# Tuning a minibinder against an RNase III domain

The starting design is a 71-residue minibinder that lays its first two helices across a largely helical face of its target, the RNase III domain of Ribonuclease 3 from Nitrosomonas europaea. Every structure and every effect on binding described here comes from computation, not experiment.

Target sequence: YAVFLQKLGYTFKQPDLLREALTHRSLGFPNNERFEFLGDSVLNCAVSTLLFKRFPSLPEGDLTRLRANFVNQQALHRLASALGIGELILLGEGERKSGGHHRPSILANAVEAIIGAIYLESG

Starting design: SPPPPPSSPRGRFYRALTRMYLAGYASELREAKNGELSEEALAFRAAARIFASEFGDPSDDEVDRAARRFL

A model of the two together, with the target as the first chain:
């Protein structure tokens, strides 16, 4: 975890939040699904707010397309790869055997879950 | 209202987002062909700049320098 947290410049006050954000549902409960739910909303809100302020003349359709480039599964999967999240994610045995630690949806969801965990502490 | 200081709760959140997208941009720069930026690289630079705007208004060149130091 230490190298990953150093890249973010963020220190968790509650280390269990990061562990939970990295726990795929294949390990049961608790897992990162609720953190993903929160992180998805928070990331989209943050991006939308800043795009709205930054580009006051841009039509809604263009704002929506630009936001998608930042937060779509492909973008989040590439962020996860750059951050080495596949090495940190906690998967059930069957999911890991099927290559779950490389799966774009699992990695993208983990990024959103980590954002949700940071938001819970930083708000 | 004034932008949040980097050490505040909101500042820490946006700083973490900025650094996530800088890491993505740095990774894309490492893989760039003939110095040409992919669509993903351009998106990550733009995202990092947008999140960093909570602390200032960095140029694309300033983002490039930050990303290269991130490597």
């Amino acid at each position: 975890y230490a190298v990953f947290l150093q890249k973010l410049g963020y220190t968790f006050k509650q280390p269990d939040l990061l562990r939970e954000a990295l726990t795929h549902r294949s390990l049961g409960f608790p897992n990162n699904e609720r953190f993903e739910f929160l992180g998805d909303s928070v990331l989209n809100c943050a991006v939308s707010t800043l795009l709205f302020k930054r580009f006051p003349s841009l039509p809604e359709g263009d704002l929506t397309r630009l936001r998608a480039n930042f937060v779509n599964q492909q973008a989040l999967h590439r962020l996860a790869s750059a951050l080495g999240i596949g090495e940190l994610i906690l998967l059930g045995e069957g999911e890991r055997k099927s290559g779950g630690h490389h799966r774009p949806s699992i990695l993208a969801n983990a990024v959103e879950a980590i954002i949700g965990a940071i938001y819970l502490e930083s708000g | 209202s004034p932008p949040p200081p980097p050490s505040s709760p909101r500042g820490r959140f946006y700083r973490a987002l900025t650094r996530m997208y800088l890491a993505g941009y740095a990774s894309e720069l490492r893989e760039a062909k003939n110095g040409e930026l992919s669509e993903e690289a351009l998106a990550f630079r733009a995202a990092a700049r947008i999140f960093a705007s909570e602390f200032g208004d960095p140029s694309d060149d300033e983002v490039d320098r930050a990303a290269r130091r991130f490597l």

On binder helix 1, Phe13, Leu17 and Met20 gather around target Ile115, Arg15 and Arg19 hydrogen-bond to the target backbone, and Glu28 forms a salt bridge with target Arg78. On helix 2, Ala46 and Ala47 lie against target Phe70, while Ile50 and Phe51 cover target Val47, Leu50 and Leu51. Helix 3 reaches target Lys7 through the binder's own Phe70.

Each trial mutates the incumbent, the best design so far. Residues belong to the binder unless marked as the target's.

## Trial 1: Met20Ile, Ala23Val and Ala47Gly

With the starting design as the baseline, Met20Ile, Ala23Val and Ala47Gly leave predicted affinity about level. In helix 1, Ile20 trades target Ile115 for target Leu79 and Leu83, and Val23 rests on target Lys7, Ala82 and Leu83, a surface alanine scarcely reached. In helix 2, Gly47 nearly loses touch with target Phe70. Gains and losses may cancel, and the incumbent stays.

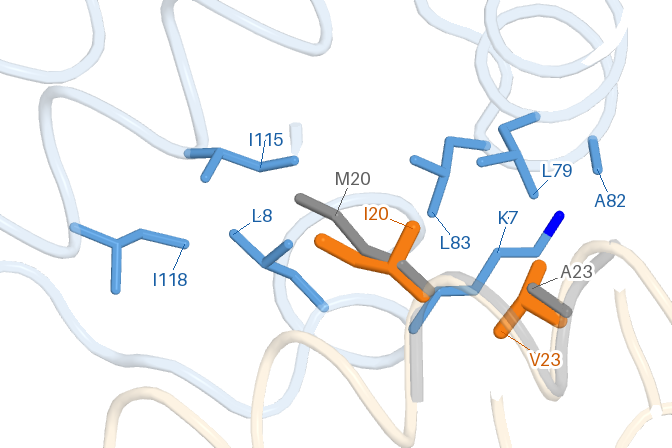
Met20Ile and Ala23Val near target Lys7, Leu8, Leu79, Ala82 and Leu83, with old side chains gray, new ones orange and target residues blue. Each close-up shows one of several predicted models, with close polar atoms joined by dashes; the text counts only contacts that most of the models share.

## Trial 2: Arg12Leu and Tyr21Val

With Arg12Leu and Tyr21Val, predicted binding weakens. Leu12 still meets target Tyr10 and removes a positive charge near target Lys13, which looks harmless. Tyr21, however, lay against target Phe70 and Leu79 and hydrogen-bonded to the former's backbone, whereas valine only grazes the latter. That loss is the likelier cause, though it is not tested alone. Neither mutation is kept.

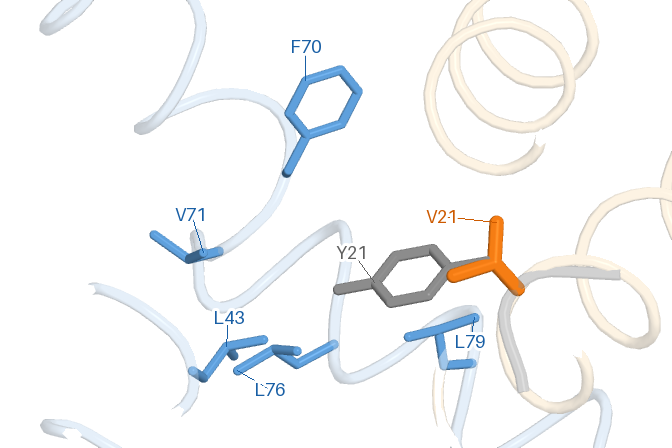
Tyr21Val beside target Phe70, Val71 and Leu79.

## Trial 3: Gly24Met and Ile50Met

For Gly24Met with Ile50Met, the result is diminished predicted affinity. Met24 reaches target Arg78 and Leu79, where glycine made little contact, and Met50 adds target Val47 and Phe70 to isoleucine's partners. Meanwhile Ser27 leaves target Ala82. Extra contact need not mean a better fit: long, flexible side chains may displace their neighbors. Both are discarded.

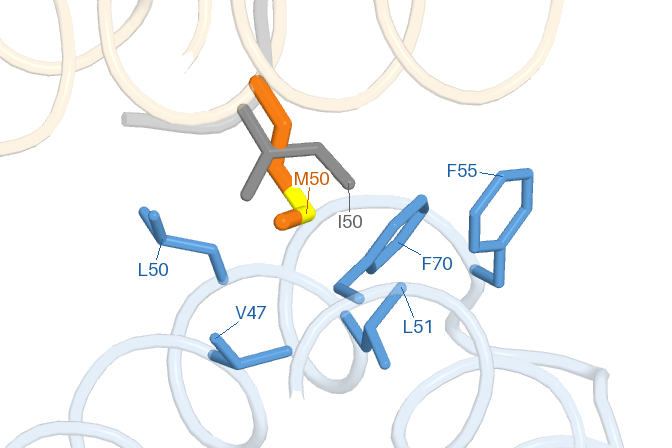
Ile50Met among target Val47, Leu50, Leu51 and Phe70.

## Trial 4: Arg15Met and Ala47Ile

Relative to the incumbent, Arg15Met and Ala47Ile lower computed affinity. Methionine cannot replace arginine's hydrogen bond to the backbone of target Gly9. Ile47 still touches target Phe70, but neighboring Ala46 no longer does, suggesting that the added bulk holds helix 2 away. Either change could be responsible, and both are dropped.

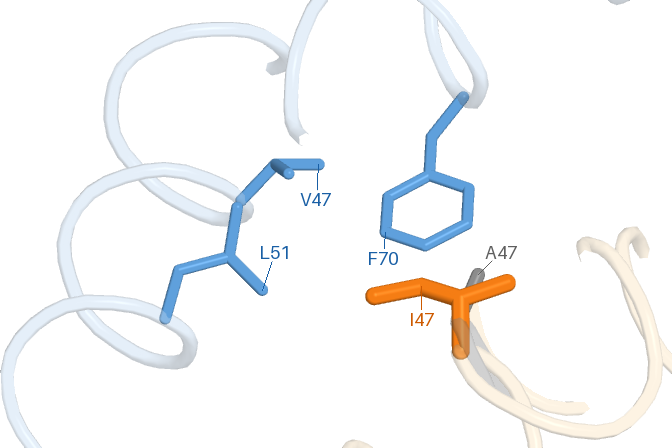
Ala47Ile near target Val47, Leu51 and Phe70.

## Trial 5: Glu28Gln

With Glu28Gln, modelled binding weakens slightly. Glutamine has nearly glutamate's shape but no charge, so the salt bridge from helix 1 to target Arg78 fades to a marginal contact. Glu40 pairs with that arginine instead, which may soften the loss. Glu28 stays.

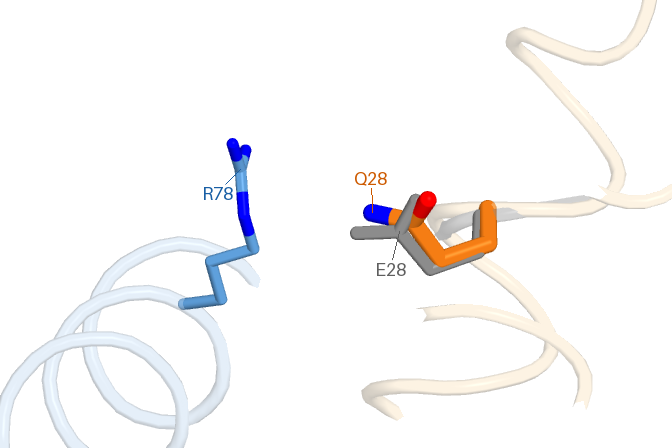
Glu28Gln opposite target Arg78.

## Trial 6: Tyr21Phe, Glu28Asp and Ala47Tyr

Tyr21Phe, Glu28Asp and Ala47Tyr together leave predicted affinity diminished. Lacking the hydroxyl, Phe21 loses the hydrogen bond to target Phe70, along with its packing there. Asp28 preserves the salt bridge to target Arg78. Tyr47 stays on target Phe70 and gains a hydrogen bond to the backbone of target Asn69, but Arg15 and Arg19 lose bonds to the target backbone. The causes cannot be separated, and the incumbent stands.

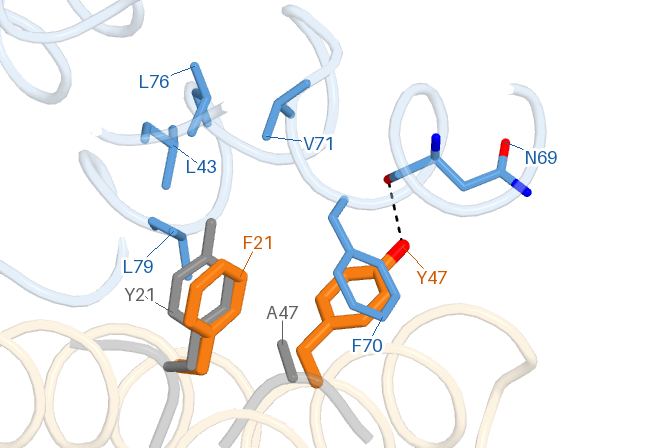
Tyr21Phe and Ala47Tyr around target Asn69, Phe70 and Leu79.

## Trial 7: Phe51Asp

Against the incumbent, Phe51Asp lowers predicted affinity. The ring on helix 2 covered target Val47 and Leu50, whereas aspartate touches target Lys53 and the whole binder shifts. Burying a carboxylate against hydrocarbon costs it its surrounding water, which plausibly explains why it abandons the patch. Phe51 is retained.

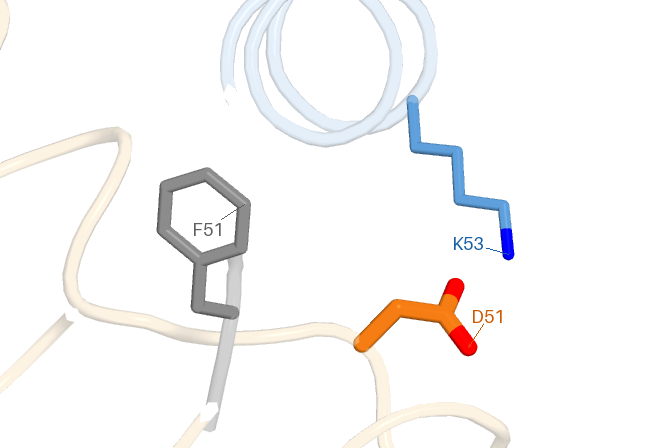
Phe51Asp near target Lys53, with the old binder superimposed on the new pose.

## Trial 8: Ala47Val

With Ala47Val, computed binding weakens. Valine meets target Phe70 as alanine did and finds no new partner, while Tyr14 on helix 1 loses target Ala46 and Leu50. Together with the isoleucine and tyrosine variants, this single mutation suggests that position 47 has little room beyond a methyl group. Alanine stays.

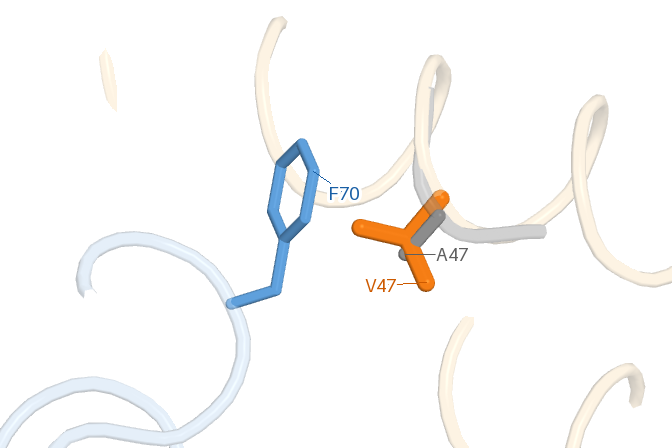
Ala47Val against target Phe70.

## Trial 9: Glu28Lys

The outcome for Glu28Lys is diminished predicted affinity. Lysine lies along target Arg78, placing like charges where a salt bridge used to be, and Glu40 again pairs with the arginine. Neutralizing position 28 costs a little and reversing its charge costs more, a pattern consistent with an electrostatic preference. The mutation is dropped.

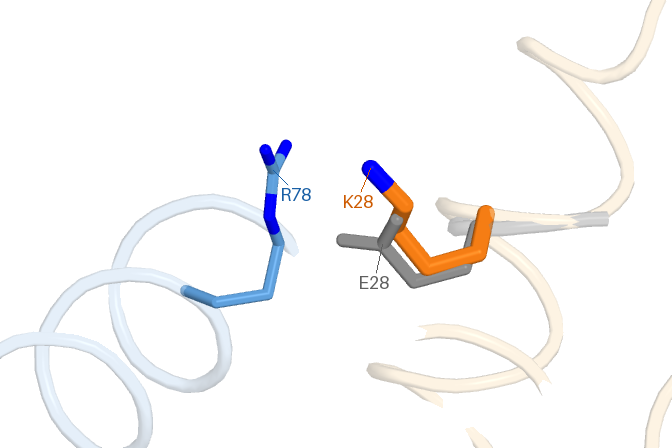
Glu28Lys beside target Arg78.

## Trial 10: Pro4Leu and Ile50Leu

With the incumbent as the baseline, Pro4Leu and Ile50Leu raise predicted affinity. Position 4, in the opening loop, has no lasting target contact before or after. Binder Leu50 keeps target Leu50 and Leu51 and adds target Arg54 and Phe70. Leucine branches farther from the backbone than isoleucine and is less flexible than methionine, so it may fit this patch better, although a loop effect cannot be excluded. Both mutations enter the new incumbent.

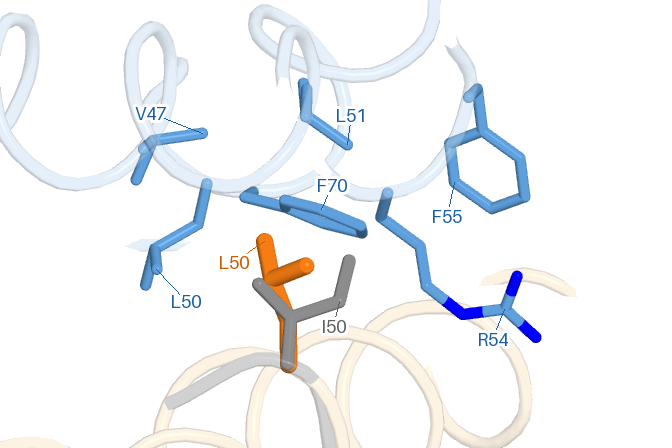
Ile50Leu among target Leu50, Leu51, Arg54 and Phe70.

## Trial 11: Met20Ile

With Met20Ile, predicted binding holds steady. Isoleucine keeps the contacts methionine now makes with target Leu8, Leu83 and Ile115 and adds target Leu79, while Pro9 slips off target Ser122. This hydrophobic pocket seems to accept either side chain. The incumbent keeps methionine.

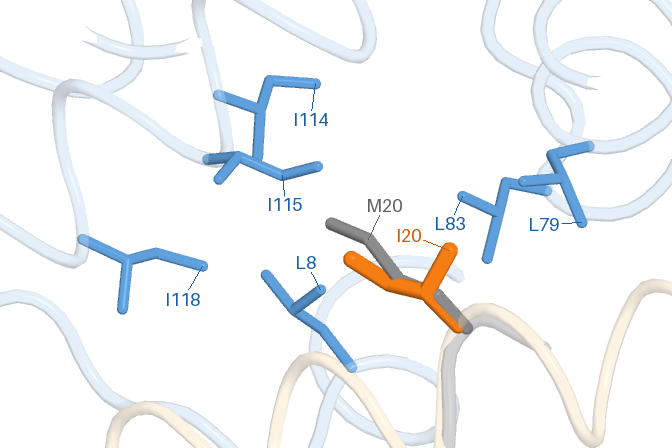
Met20Ile surrounded by target Leu8, Leu79, Leu83 and Ile115.

## Trial 12: Ala43Pro and Leu50Ile

Ala43Pro and Leu50Ile leave modelled affinity greatly diminished. Pro43 adds target Asn69 to alanine's contact with target Phe70, but proline lacks the amide hydrogen that helices rely on and may distort helix 2. Returning to Ile50 also gives up target Leu51 and Arg54. Both changes plausibly contribute, and neither is kept.

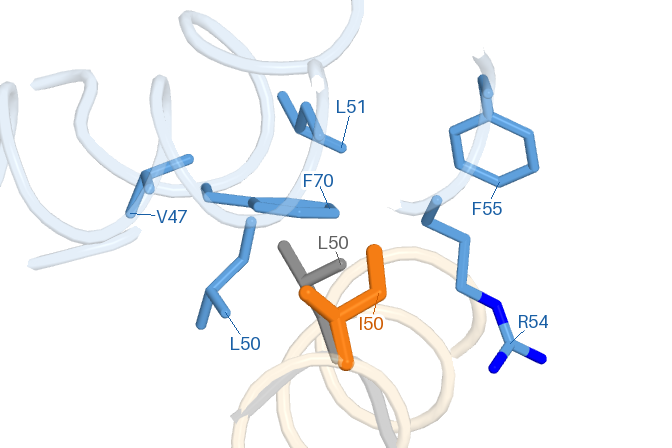
Leu50Ile near target Leu50, Leu51, Arg54 and Phe70.

## Trial 13: Pro5Asp, Met20Ile and Ala23Val

Compared with the incumbent, Pro5Asp, Met20Ile and Ala23Val raise computed affinity. Loop position 5 makes no stable target contact with either residue. Ile20 keeps target Leu8 and exchanges target Leu83 and Ile115 for Leu79, while Val23 extends alanine's reach onto target Lys7, Ala82 and Leu83.

Since Met20Ile alone changes little, valine's packing is an attractive explanation, but Asp5 or the combination may matter. Trial 1 had the same helix 1 pair in an earlier background, where Ala47Gly may have masked a benefit. All three mutations are carried forward.

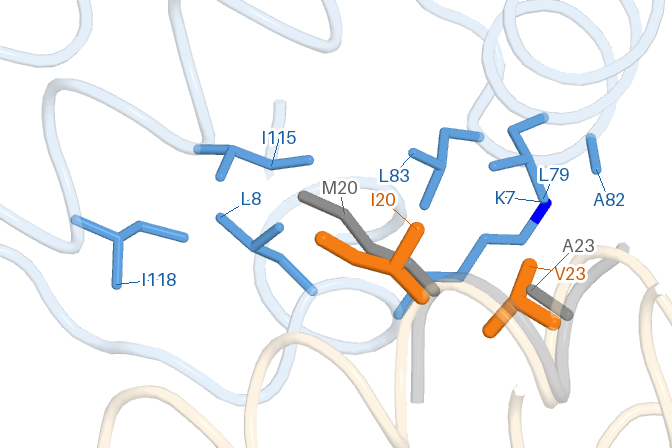
Met20Ile and Ala23Val beside target Lys7, Leu8, Leu79, Ala82 and Leu83.

## Trial 14: Tyr14Val

With Tyr14Val, modelled binding holds steady. The tyrosine touched target Ala46, and the shorter valine has no consistent partner. Along helix 1, Phe13 picks up target Ile118 and Leu17 picks up target Leu43, perhaps compensating. The ring appears dispensable, but the incumbent is unchanged.

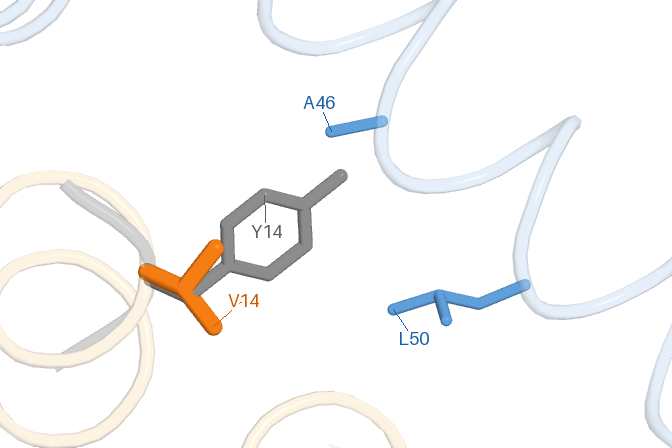
Tyr14Val opposite target Ala46 and Leu50.

## Trial 15: Tyr14Val and Arg19Lys

Under Tyr14Val and Arg19Lys, predicted affinity is retained. Val14 again loses target Ala46. Lys19 preserves arginine's hydrogen bond to the backbone of target Gln6 and its contact with target Gly9, while leaning on target Lys7 instead of Leu8. Either long, positive donor seems to serve. Neither mutation is adopted.

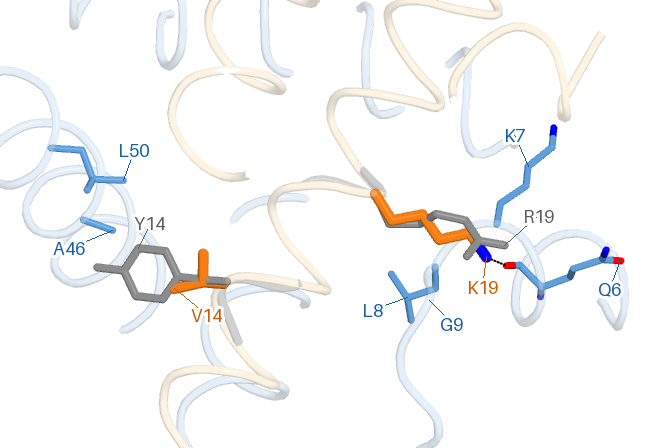
Arg19Lys and Tyr14Val with target Gln6, Lys7, Leu8, Gly9, Ala46 and Leu50.

## Trial 16: Arg69Glu

Relative to the incumbent, Arg69Glu raises predicted affinity slightly. Neither side chain at this helix 3 position holds a target contact, so direct interactions do not explain the gain. Elsewhere, Arg15 and Arg19 recover hydrogen bonds to the backbone of target Gly9 and Leu8, and Ile20 reaches target Ile115, possibly through a small change in seating. Glu69 joins the incumbent.

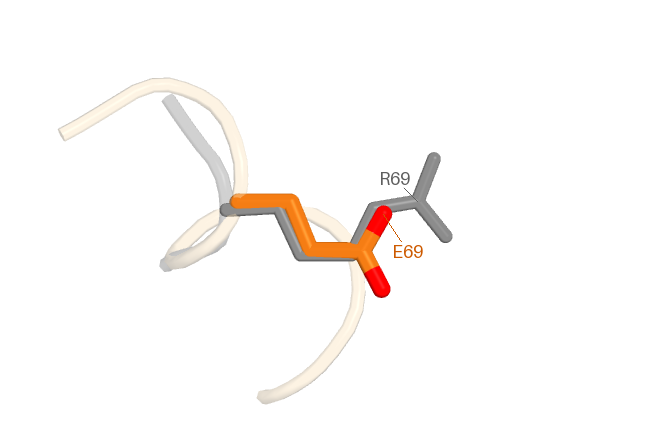
Arg69Glu, with no target residue near enough to draw.

## Trial 17: Ala16Met and Gly24Phe

With Ala16Met and Gly24Phe, predicted binding weakens sharply. Met16 adds target Leu8 and Ile115 to alanine's contact with target Ile118, and Phe24 presses on target Arg78 and Ala82. However, Arg12 loses target Tyr10 and Tyr14 loses target Leu50. Enlarging two small residues on the binding face may wedge helix 1 out of position. Both are discarded.

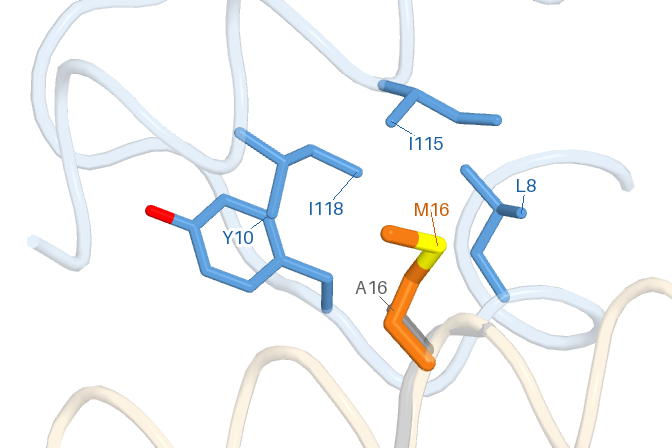
Ala16Met among target Leu8, Tyr10, Ile115 and Ile118.

## Trial 18: Phe13Lys and Phe70Asp

For Phe13Lys with Phe70Asp, the result is greatly diminished predicted affinity. Phe13 nestled among target Val42, Ile115 and Tyr119; lysine leaves them for target Ile118 and a hydrogen bond to the backbone of target Gly123. On helix 3, Asp70 loses the ring's contact with target Lys7 and forms no salt bridge in return. Vacating the hydrophobic pocket is probably costly, though neither change is isolated. The incumbent stays.

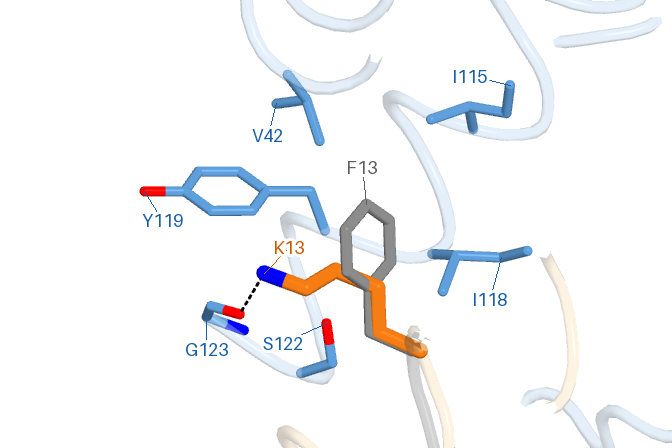
Phe13Lys near target Val42, Ile115, Ile118, Tyr119 and Gly123.

## The final design

The best design is the incumbent from trial 16, carrying Pro4Leu, Pro5Asp, Met20Ile, Ala23Val, Ile50Leu and Arg69Glu. It is predicted to bind far better than the starting design, and its interface is modelled with confidence.

Final sequence: SPPLDPSSPRGRFYRALTRIYLVGYASELREAKNGELSEEALAFRAAARLFASEFGDPSDDEVDRAAREFL

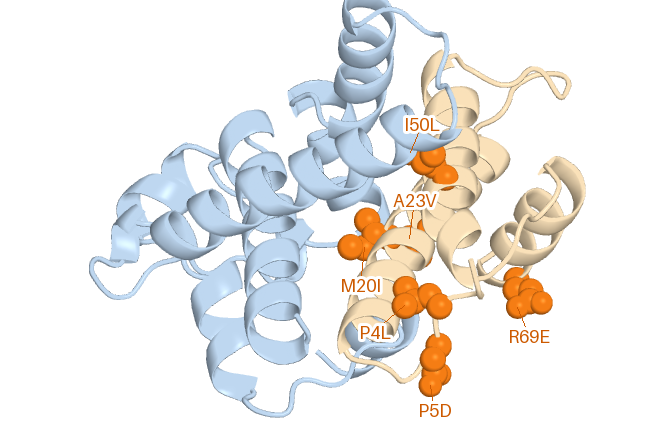
The final complex, with the target pale blue, the binder pale orange and side chains that differ from the start as orange spheres.

## What this target wants from a binder

The predictions favor a closely fitted hydrophobic face on two helices. On helix 1, that means Phe13 against target Val42, Ile115 and Tyr119, isoleucine or methionine at 20, and probably valine at 23 over target Ala82 and Leu83. Tyrosine seems to suit position 21, where it both packs and hydrogen-bonds. On helix 2, the favored residues are leucine at 50 and phenylalanine at 51, covering the patch around target Leu50, with a small alanine at 47 against target Phe70. Phe44 also sits in the interface but is untested.

Around this core, the predictions favor a negative charge at 28 facing target Arg78, and long hydrogen-bond donors at 15 and 19 for the backbone from target Gln6 to Gly9. Position 14 tolerates a smaller side chain. The retained changes at 4, 5 and 69 make no steady target contact and offer no clear packing rule.

The changes to avoid, as modelled, are enlarging Ala47, putting a positive charge at 28 and replacing Phe51 with an acid. Combined mutations also caution against bulk at 16 and 24, proline at 43, and charged replacements for binder Phe13 and Phe70. Added contact appears to help only when the rest of the binder can stay seated.